Scientist: What surface of the target does this antibody Fv cover?

Colleague: A mostly helical face of the flagellar protein FliT from Lactobacillaceae, with a hydrophobic patch beside polar and charged side chains. Every structure and outcome here is a computed prediction, and none is measured.

Scientist: The target sequence is: MLSSAAISEIVDGLWLSVTSLLNETNRLKKHSRSQRDYDAVVAERVTPRLAALDELIDWLPTDRLSDAAQTRLAAIRQGMSQLKEDQHRQLDADLLKKRNLDREEGRISRHRRF

The starting heavy and light chains are: VH: QVQLQQPGAELVKPGASVKLSCKASGYTFTDYIVNWVKQRPGQGLEWIGNVVIDLDLINYNEKFKNKATLTVDTSSSTAYMQLSSLTSDDSAFYYCVRQAADRLDYWGQGTLVTVSA VL: EIVMTQAAPSVPVTPGESVSISCRSSKSLLRSDGKILLNWFLQRPGQSPQLLIYRASNRFSGVPDRFSGSGSETAFTLRTSRVEAEDVGVYYCMQALALPYTFGSGTKLELK

Computed backbone of the complex, before any changes:
Amino acid sequence: MLSSAAISEIVDGLWLSVTSLLNETNRLKKHSRSQRDYDAVVAERVTPRLAALDELIDWLPTDRLSDAAQTRLAAIRQGMSQLKEDQHRQLDADLLKKRNLDREEGRISRHRRF
Amino acid sequence: QVQLQQPGAELVKPGASVKLSCKASGYTFTDYIVNWVKQRPGQGLEWIGNVVIDLDLINYNEKFKNKATLTVDTSSSTAYMQLSSLTSDDSAFYYCVRQAADRLDYWGQGTLVTVSA
Amino acid sequence: EIVMTQAAPSVPVTPGESVSISCRSSKSLLRSDGKILLNWFLQRPGQSPQLLIYRASNRFSGVPDRFSGSGSETAFTLRTSRVEAEDVGVYYCMQALALPYTFGSGTKLELK
């Protein structure tokens, strides 16, 4: 049986993990140049962690936690929900098209430097 | 002890924007979630969205994501909701609500926004 | 999104009687840890809502013990025994399982 202090350390670790994944997926949504590139990075770096995090969050005993710690777990669950949505996100084709056009214009202006 | 202080009323013109404040006291602001709820006079309750301060995560009800913008200022323990492009449909009470765990436990007194025709 | 239904828009009551208010959800509110994420609120005339019951059956701090909640995964009941004048108002259920959080349409408790 884990102490309340040990459970709190696990909650803090979960918070850091979910924050890291949210930052990663937000960067991918903003900067990916194709749906294929987005999907590939998500499949490699995000998807494998979600199932394990879900299992740990769902198994974690919460009755001995303070209101603040239980609220942090509620927040973590909301972050996980966002990550699951992002796992299967279809990027806007018009934004991808514009993003690639803007990149090509920037490359032309920098000329042939490699 | 826990208090969420809101101004009582705002009178605004159609097409304008308004920024509603919610000053928290009596608890550690960043440890809890702040929710916003709409209630038209004599009507039911609609959840607008919330701010998960520690994750810097803002969740919107899809119905309101082009209407409301949620922010916080942790230095003043104040949550804000900006409502844009106001119409008569936006005339309502707007509550800020603290969330502890899965409970919406403490409610502000609400701000009555009136959009004059 | 999860639809919350309160079929009765009002319930007339005589002071001292017991009354029950029903709420149903379109999906189970049972979370994986066995908690049922259903809140009940009372809004008295001219006031903001106040929390009465969380997790379907737990009274919030300061709520009189004449209030109780019960329910299963999709069907919930708020009961108040020995109704008092201060119990008049509109009762709302709310699910806290999935975003967007959603409320029932409310049930007004009225004195006969």

Numbering runs sequentially along each chain. What happens in round one, with light Lys35 to Ser and light Ile36 to Thr?

Colleague: The pair comes out ahead in the prediction and becomes the template, the design we build on. Lys35 gives up a salt bridge to target Asp63, while Ser35 makes no lasting contact, nor does either residue at 36. The contacts don't explain the gain, and neither mutation can take the credit alone.

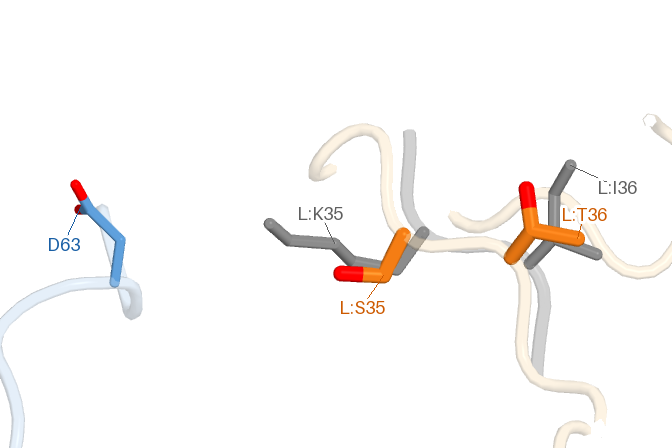
Light Lys35 to Ser and Ile36 to Thr near target Asp63, with old side chains gray, new ones orange and target residues blue. Here and below, any dashes link polar atoms that lie close in one sampled model; a bond that most other predictions lack is treated as absent in the text.

Scientist: What about heavy Arg103 to Ile with light Arg31 to Gln?

Colleague: Predicted binding is far weaker, so the template stays. Heavy 103, in CDR-H3, loses its salt bridge to target Asp67. Light Gln31 still rests against target Arg77, without the old pairing of positive charges, and heavy Leu57 leaves target Gln78. Either mutation could be responsible.

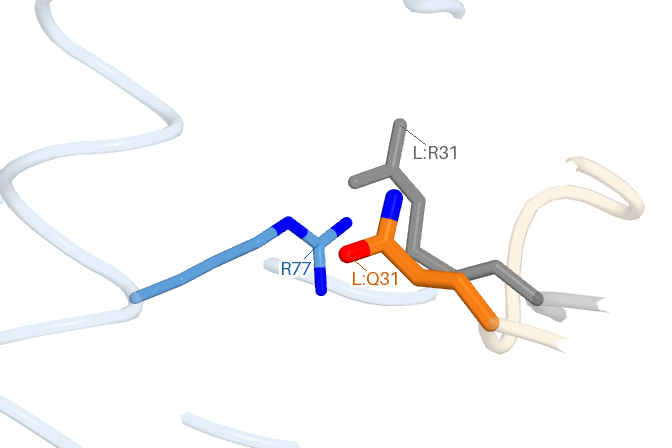
Light Arg31 to Gln beside target Arg77.

Scientist: And heavy Asp54 to Thr, in CDR-H2?

Colleague: That is a better predicted binder, and the new template. Asp54 lies against target Trp15, hydrogen-bonds to it through the backbone and forms a salt bridge with Arg72. Thr54 only grazes Trp15 and Ala75. Lost contacts can't explain a gain, but a neutral residue may be easier to shield from water beside this hydrophobic patch.

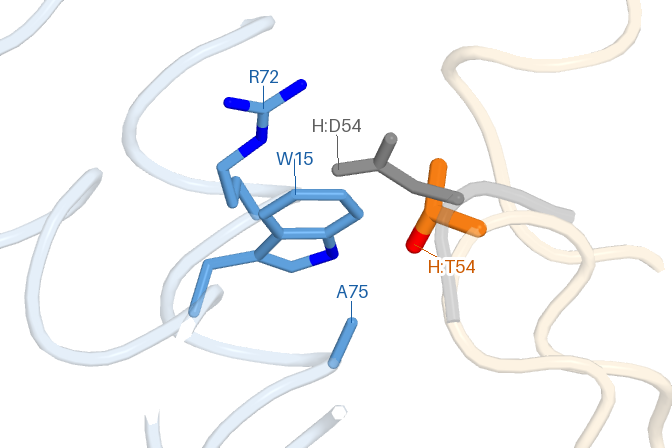
Heavy Asp54 to Thr with target Trp15, Arg72 and Ala75.

Scientist: How does light Asn58 to Lys fare?

Colleague: The prediction is essentially unchanged, and we keep Asn. Neither side chain at this CDR-L2 position holds a contact with the target.

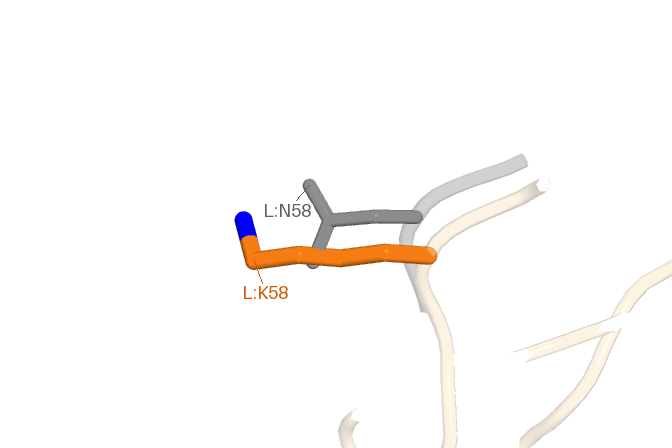
Light Asn58 to Lys, with no target residue close enough to draw.

Scientist: Suppose we reverse light Thr36 to Ile?

Colleague: It comes out level, so Thr stays. Neither residue engages the target, and in this template the choice seems to matter little.

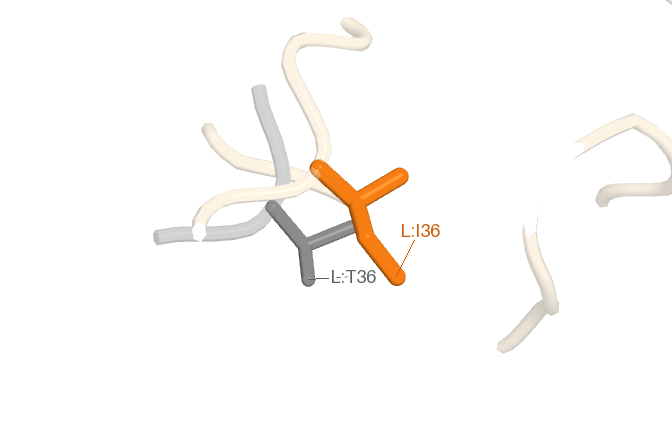
Light Thr36 to Ile, with no target residue within drawing range.

Scientist: What does heavy Arg103 to Tyr do?

Colleague: Predicted binding is about the same, and the template stands. The salt bridge to target Asp67 goes, Tyr finds no steady partner, and heavy Ile33 slips off target Thr71. The bridge looks dispensable, so its loss alone probably doesn't explain round two.

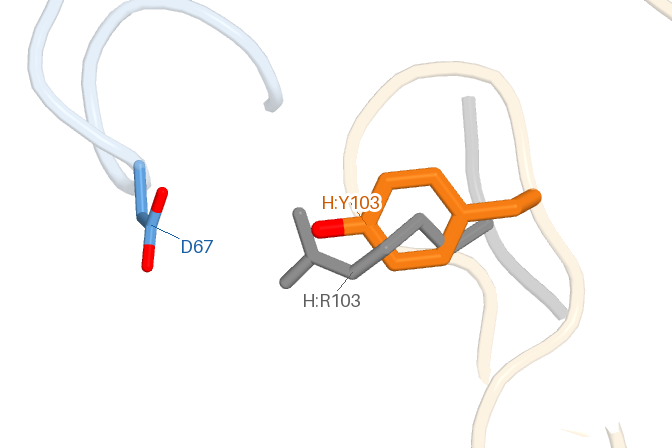
Heavy Arg103 to Tyr near target Asp67.

Scientist: And light Arg31 to Trp?

Colleague: The modelled interaction gets weaker, so Arg stays. Both residues lie against target Arg77, and removing a like charge might seem helpful. Perhaps arginine's long, flexible chain fits this spot better, though the contacts don't settle it.

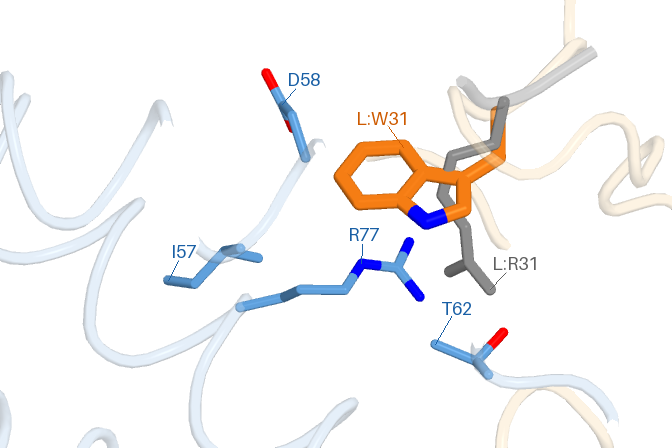
Light Arg31 to Trp among target Ile57, Asp58, Thr62 and Arg77.

Scientist: What comes of heavy Tyr32 to Leu together with light Ser32 to Asp?

Colleague: That design falls behind in the prediction and is dropped. Heavy Leu32 keeps the tyrosine's contact with target Thr71, though heavy Ile33 loses its own. Light Ser32 sits against target Asp58, so Asp there puts two negative charges together, while light Asp33 picks up target Thr62. Repulsion is a plausible cause, but the two mutations aren't separated.

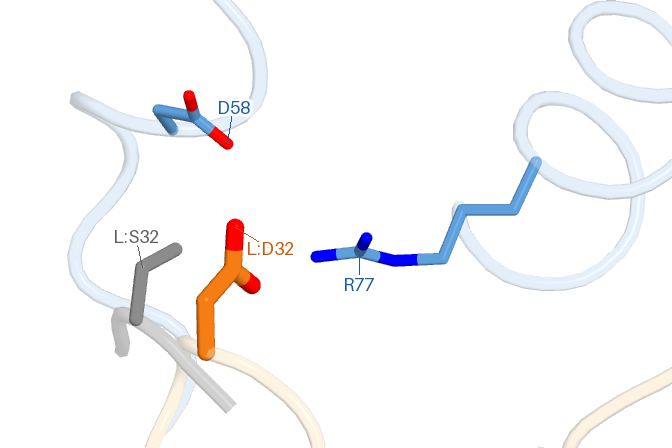
Light Ser32 to Asp with target Asp58 and Arg77.

Scientist: How about light Leu99 to Phe, in CDR-L3?

Colleague: Predicted binding hardly moves, and Leu is retained. Both side chains lean on target Gln78. Elsewhere, heavy Tyr32 gains target Asp67 and Ala68, while heavy Asp105 nears the like charge of Asp67. The larger ring seems tolerated without adding anything.

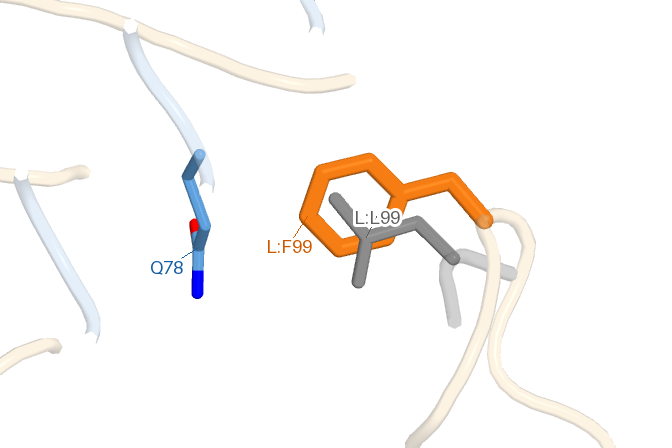
Light Leu99 to Phe beside target Gln78.

Scientist: What if we restore light Ser35 to Lys?

Colleague: It is predicted to strengthen binding, and this becomes the template. Where Ser has no steady partner, Lys reaches target Thr62 with a hydrogen bond. Heavy Tyr32 also gains target Asp67 and Ala68, and light Asp33 settles against target Asp58. The starting lysine pairs with Asp63 instead, so its value may depend on the surrounding residues and the pose.

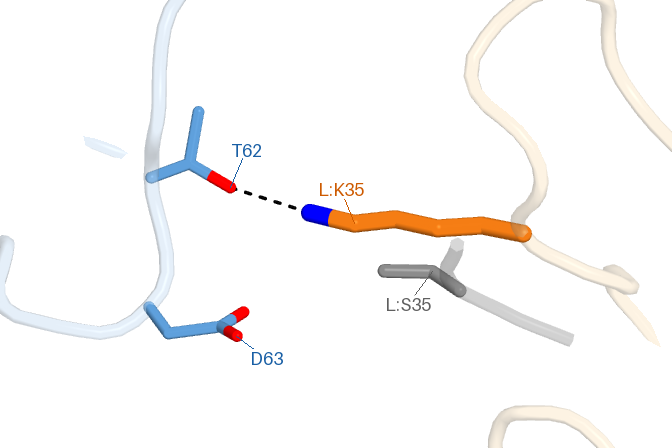
Light Ser35 to Lys with target Thr62 and Asp63.

Scientist: And heavy Tyr32 to Gly?

Colleague: That makes a poorer predicted binder, so Tyr stays. The CDR-H1 ring spans target Asp67, Ala68 and Thr71, whereas Gly merely brushes Thr71. Its neighbours, heavy Asp31 and Ile33, lose Ala68 and Thr71 respectively. New hydrogen bonds to target Trp15 and Thr62 form elsewhere, but apparently don't make up for the lost packing.

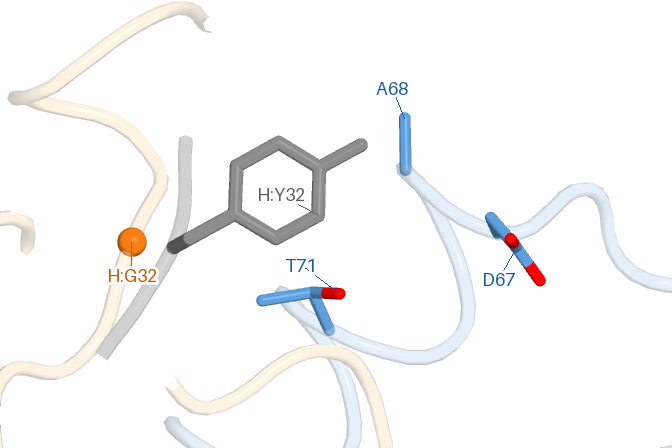
Heavy Tyr32 to Gly with target Asp67, Ala68 and Thr71.

Scientist: What does light Asn58 to Lys do on this template?

Colleague: Again the prediction shows no real difference, and Asn remains. The position still makes no lasting contact, so the added charge seems to have no partner.

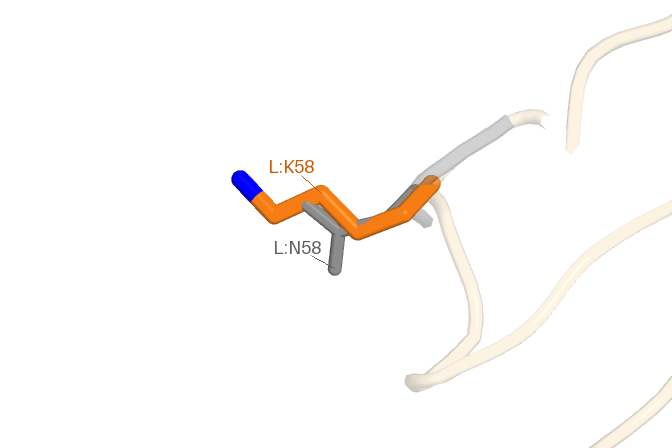
Light Asn58 to Lys, with no target residue near enough to show.

Scientist: How does heavy Leu57 to Ile turn out?

Colleague: It comes out far behind in the prediction and isn't kept. Leu57 nestles against target Gln82, while Ile only skims Leu22 and Gly79. Heavy Asn50 loses its hydrogen bond to target Gln78, heavy Thr54 its backbone bond to Trp15, and heavy Tyr32 its contact with Ala68. Isoleucine branches closer to the backbone, which may unsettle how CDR-H2 sits.

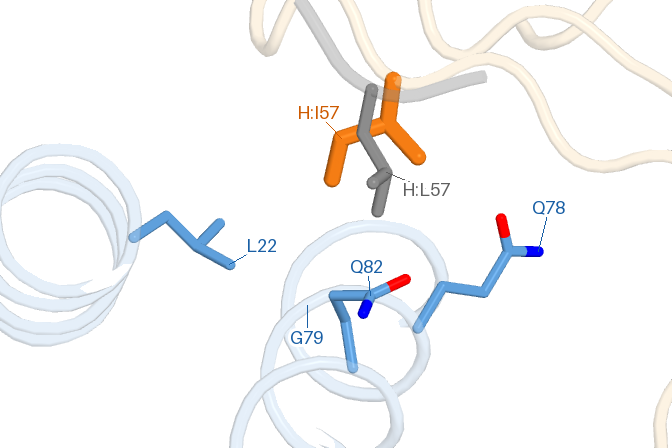
Heavy Leu57 to Ile with target Leu22, Gln78, Gly79 and Gln82.

Scientist: What about heavy Tyr32 to Phe?

Colleague: The modelled interaction holds steady, and the template keeps Tyr. Phe covers the same target residues, Asp67, Ala68 and Thr71. Taken with the glycine result, that suggests the ring matters and the hydroxyl adds little.

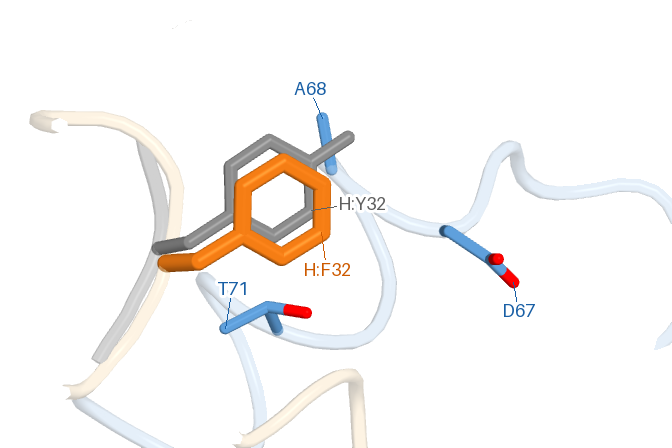
Heavy Tyr32 to Phe against target Asp67, Ala68 and Thr71.

Scientist: And heavy Leu55 to Lys?

Colleague: This mutation is predicted to weaken binding, so Leu stays. Leu55 fits among target Trp15, Val18, Leu22 and Ala75, while Lys holds no contact. Heavy Val52 gains Trp15, but heavy Tyr32, Thr54 and Leu57 each lose a contact. A charged tip probably suits this hydrophobic patch poorly.

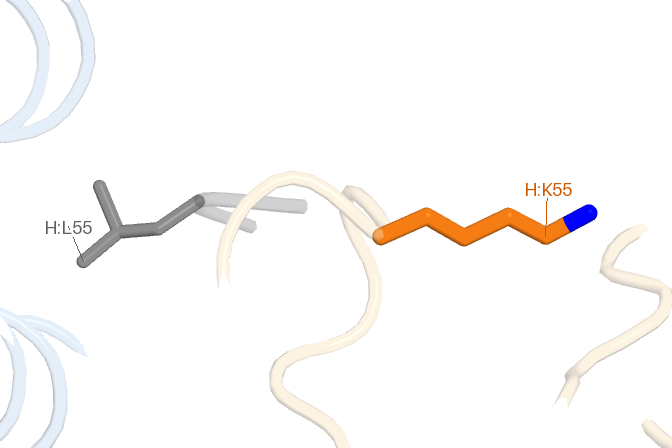
Heavy Leu55 to Lys, with the old binder laid onto the new pose and no target residue close enough to draw.

Scientist: Which design is best overall?

Colleague: The template from round ten, a far better predicted binder than the start, with a confidently modelled interface. It differs only by heavy Asp54 to Thr and light Ile36 to Thr.

Its sequence is: VH: QVQLQQPGAELVKPGASVKLSCKASGYTFTDYIVNWVKQRPGQGLEWIGNVVITLDLINYNEKFKNKATLTVDTSSSTAYMQLSSLTSDDSAFYYCVRQAADRLDYWGQGTLVTVSA VL: EIVMTQAAPSVPVTPGESVSISCRSSKSLLRSDGKTLLNWFLQRPGQSPQLLIYRASNRFSGVPDRFSGSGSETAFTLRTSRVEAEDVGVYYCMQALALPYTFGSGTKLELK

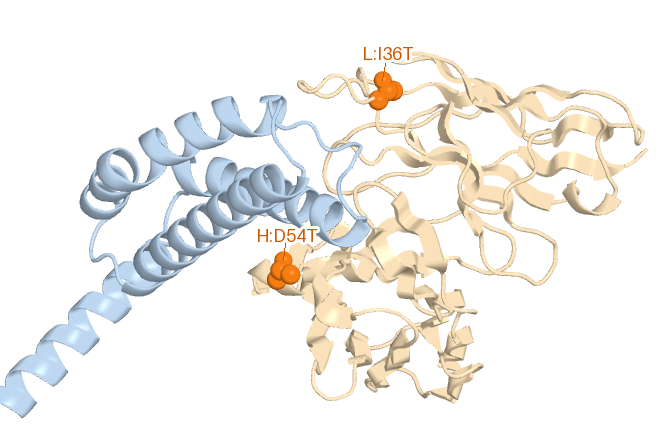
The whole final complex, with the target pale blue, the binder pale orange and side chains that differ from the start as orange spheres.

Scientist: So what does this target want from a binder?

Colleague: The predictions favor leucine at heavy 55 for the hydrophobic patch around target Trp15, neutral threonine over aspartate at heavy 54, and leucine at heavy 57 against target Gln82. They favor an aromatic ring at heavy 32, across target Asp67, Ala68 and Thr71. In the light chain, they prefer Arg31 beside target Arg77 and, in this setting, Lys35 reaching target Thr62. Heavy Asn50, heavy Asn59 and light Tyr101 hydrogen-bond to target Gln78, though no round mutates them.

There is some latitude at heavy 103 and light 36, 58 and 99. The predictions argue against lysine at heavy 55, isoleucine at heavy 57, glycine at heavy 32, tryptophan at light 31 and, less certainly, an acidic residue at light 32 facing target Asp58.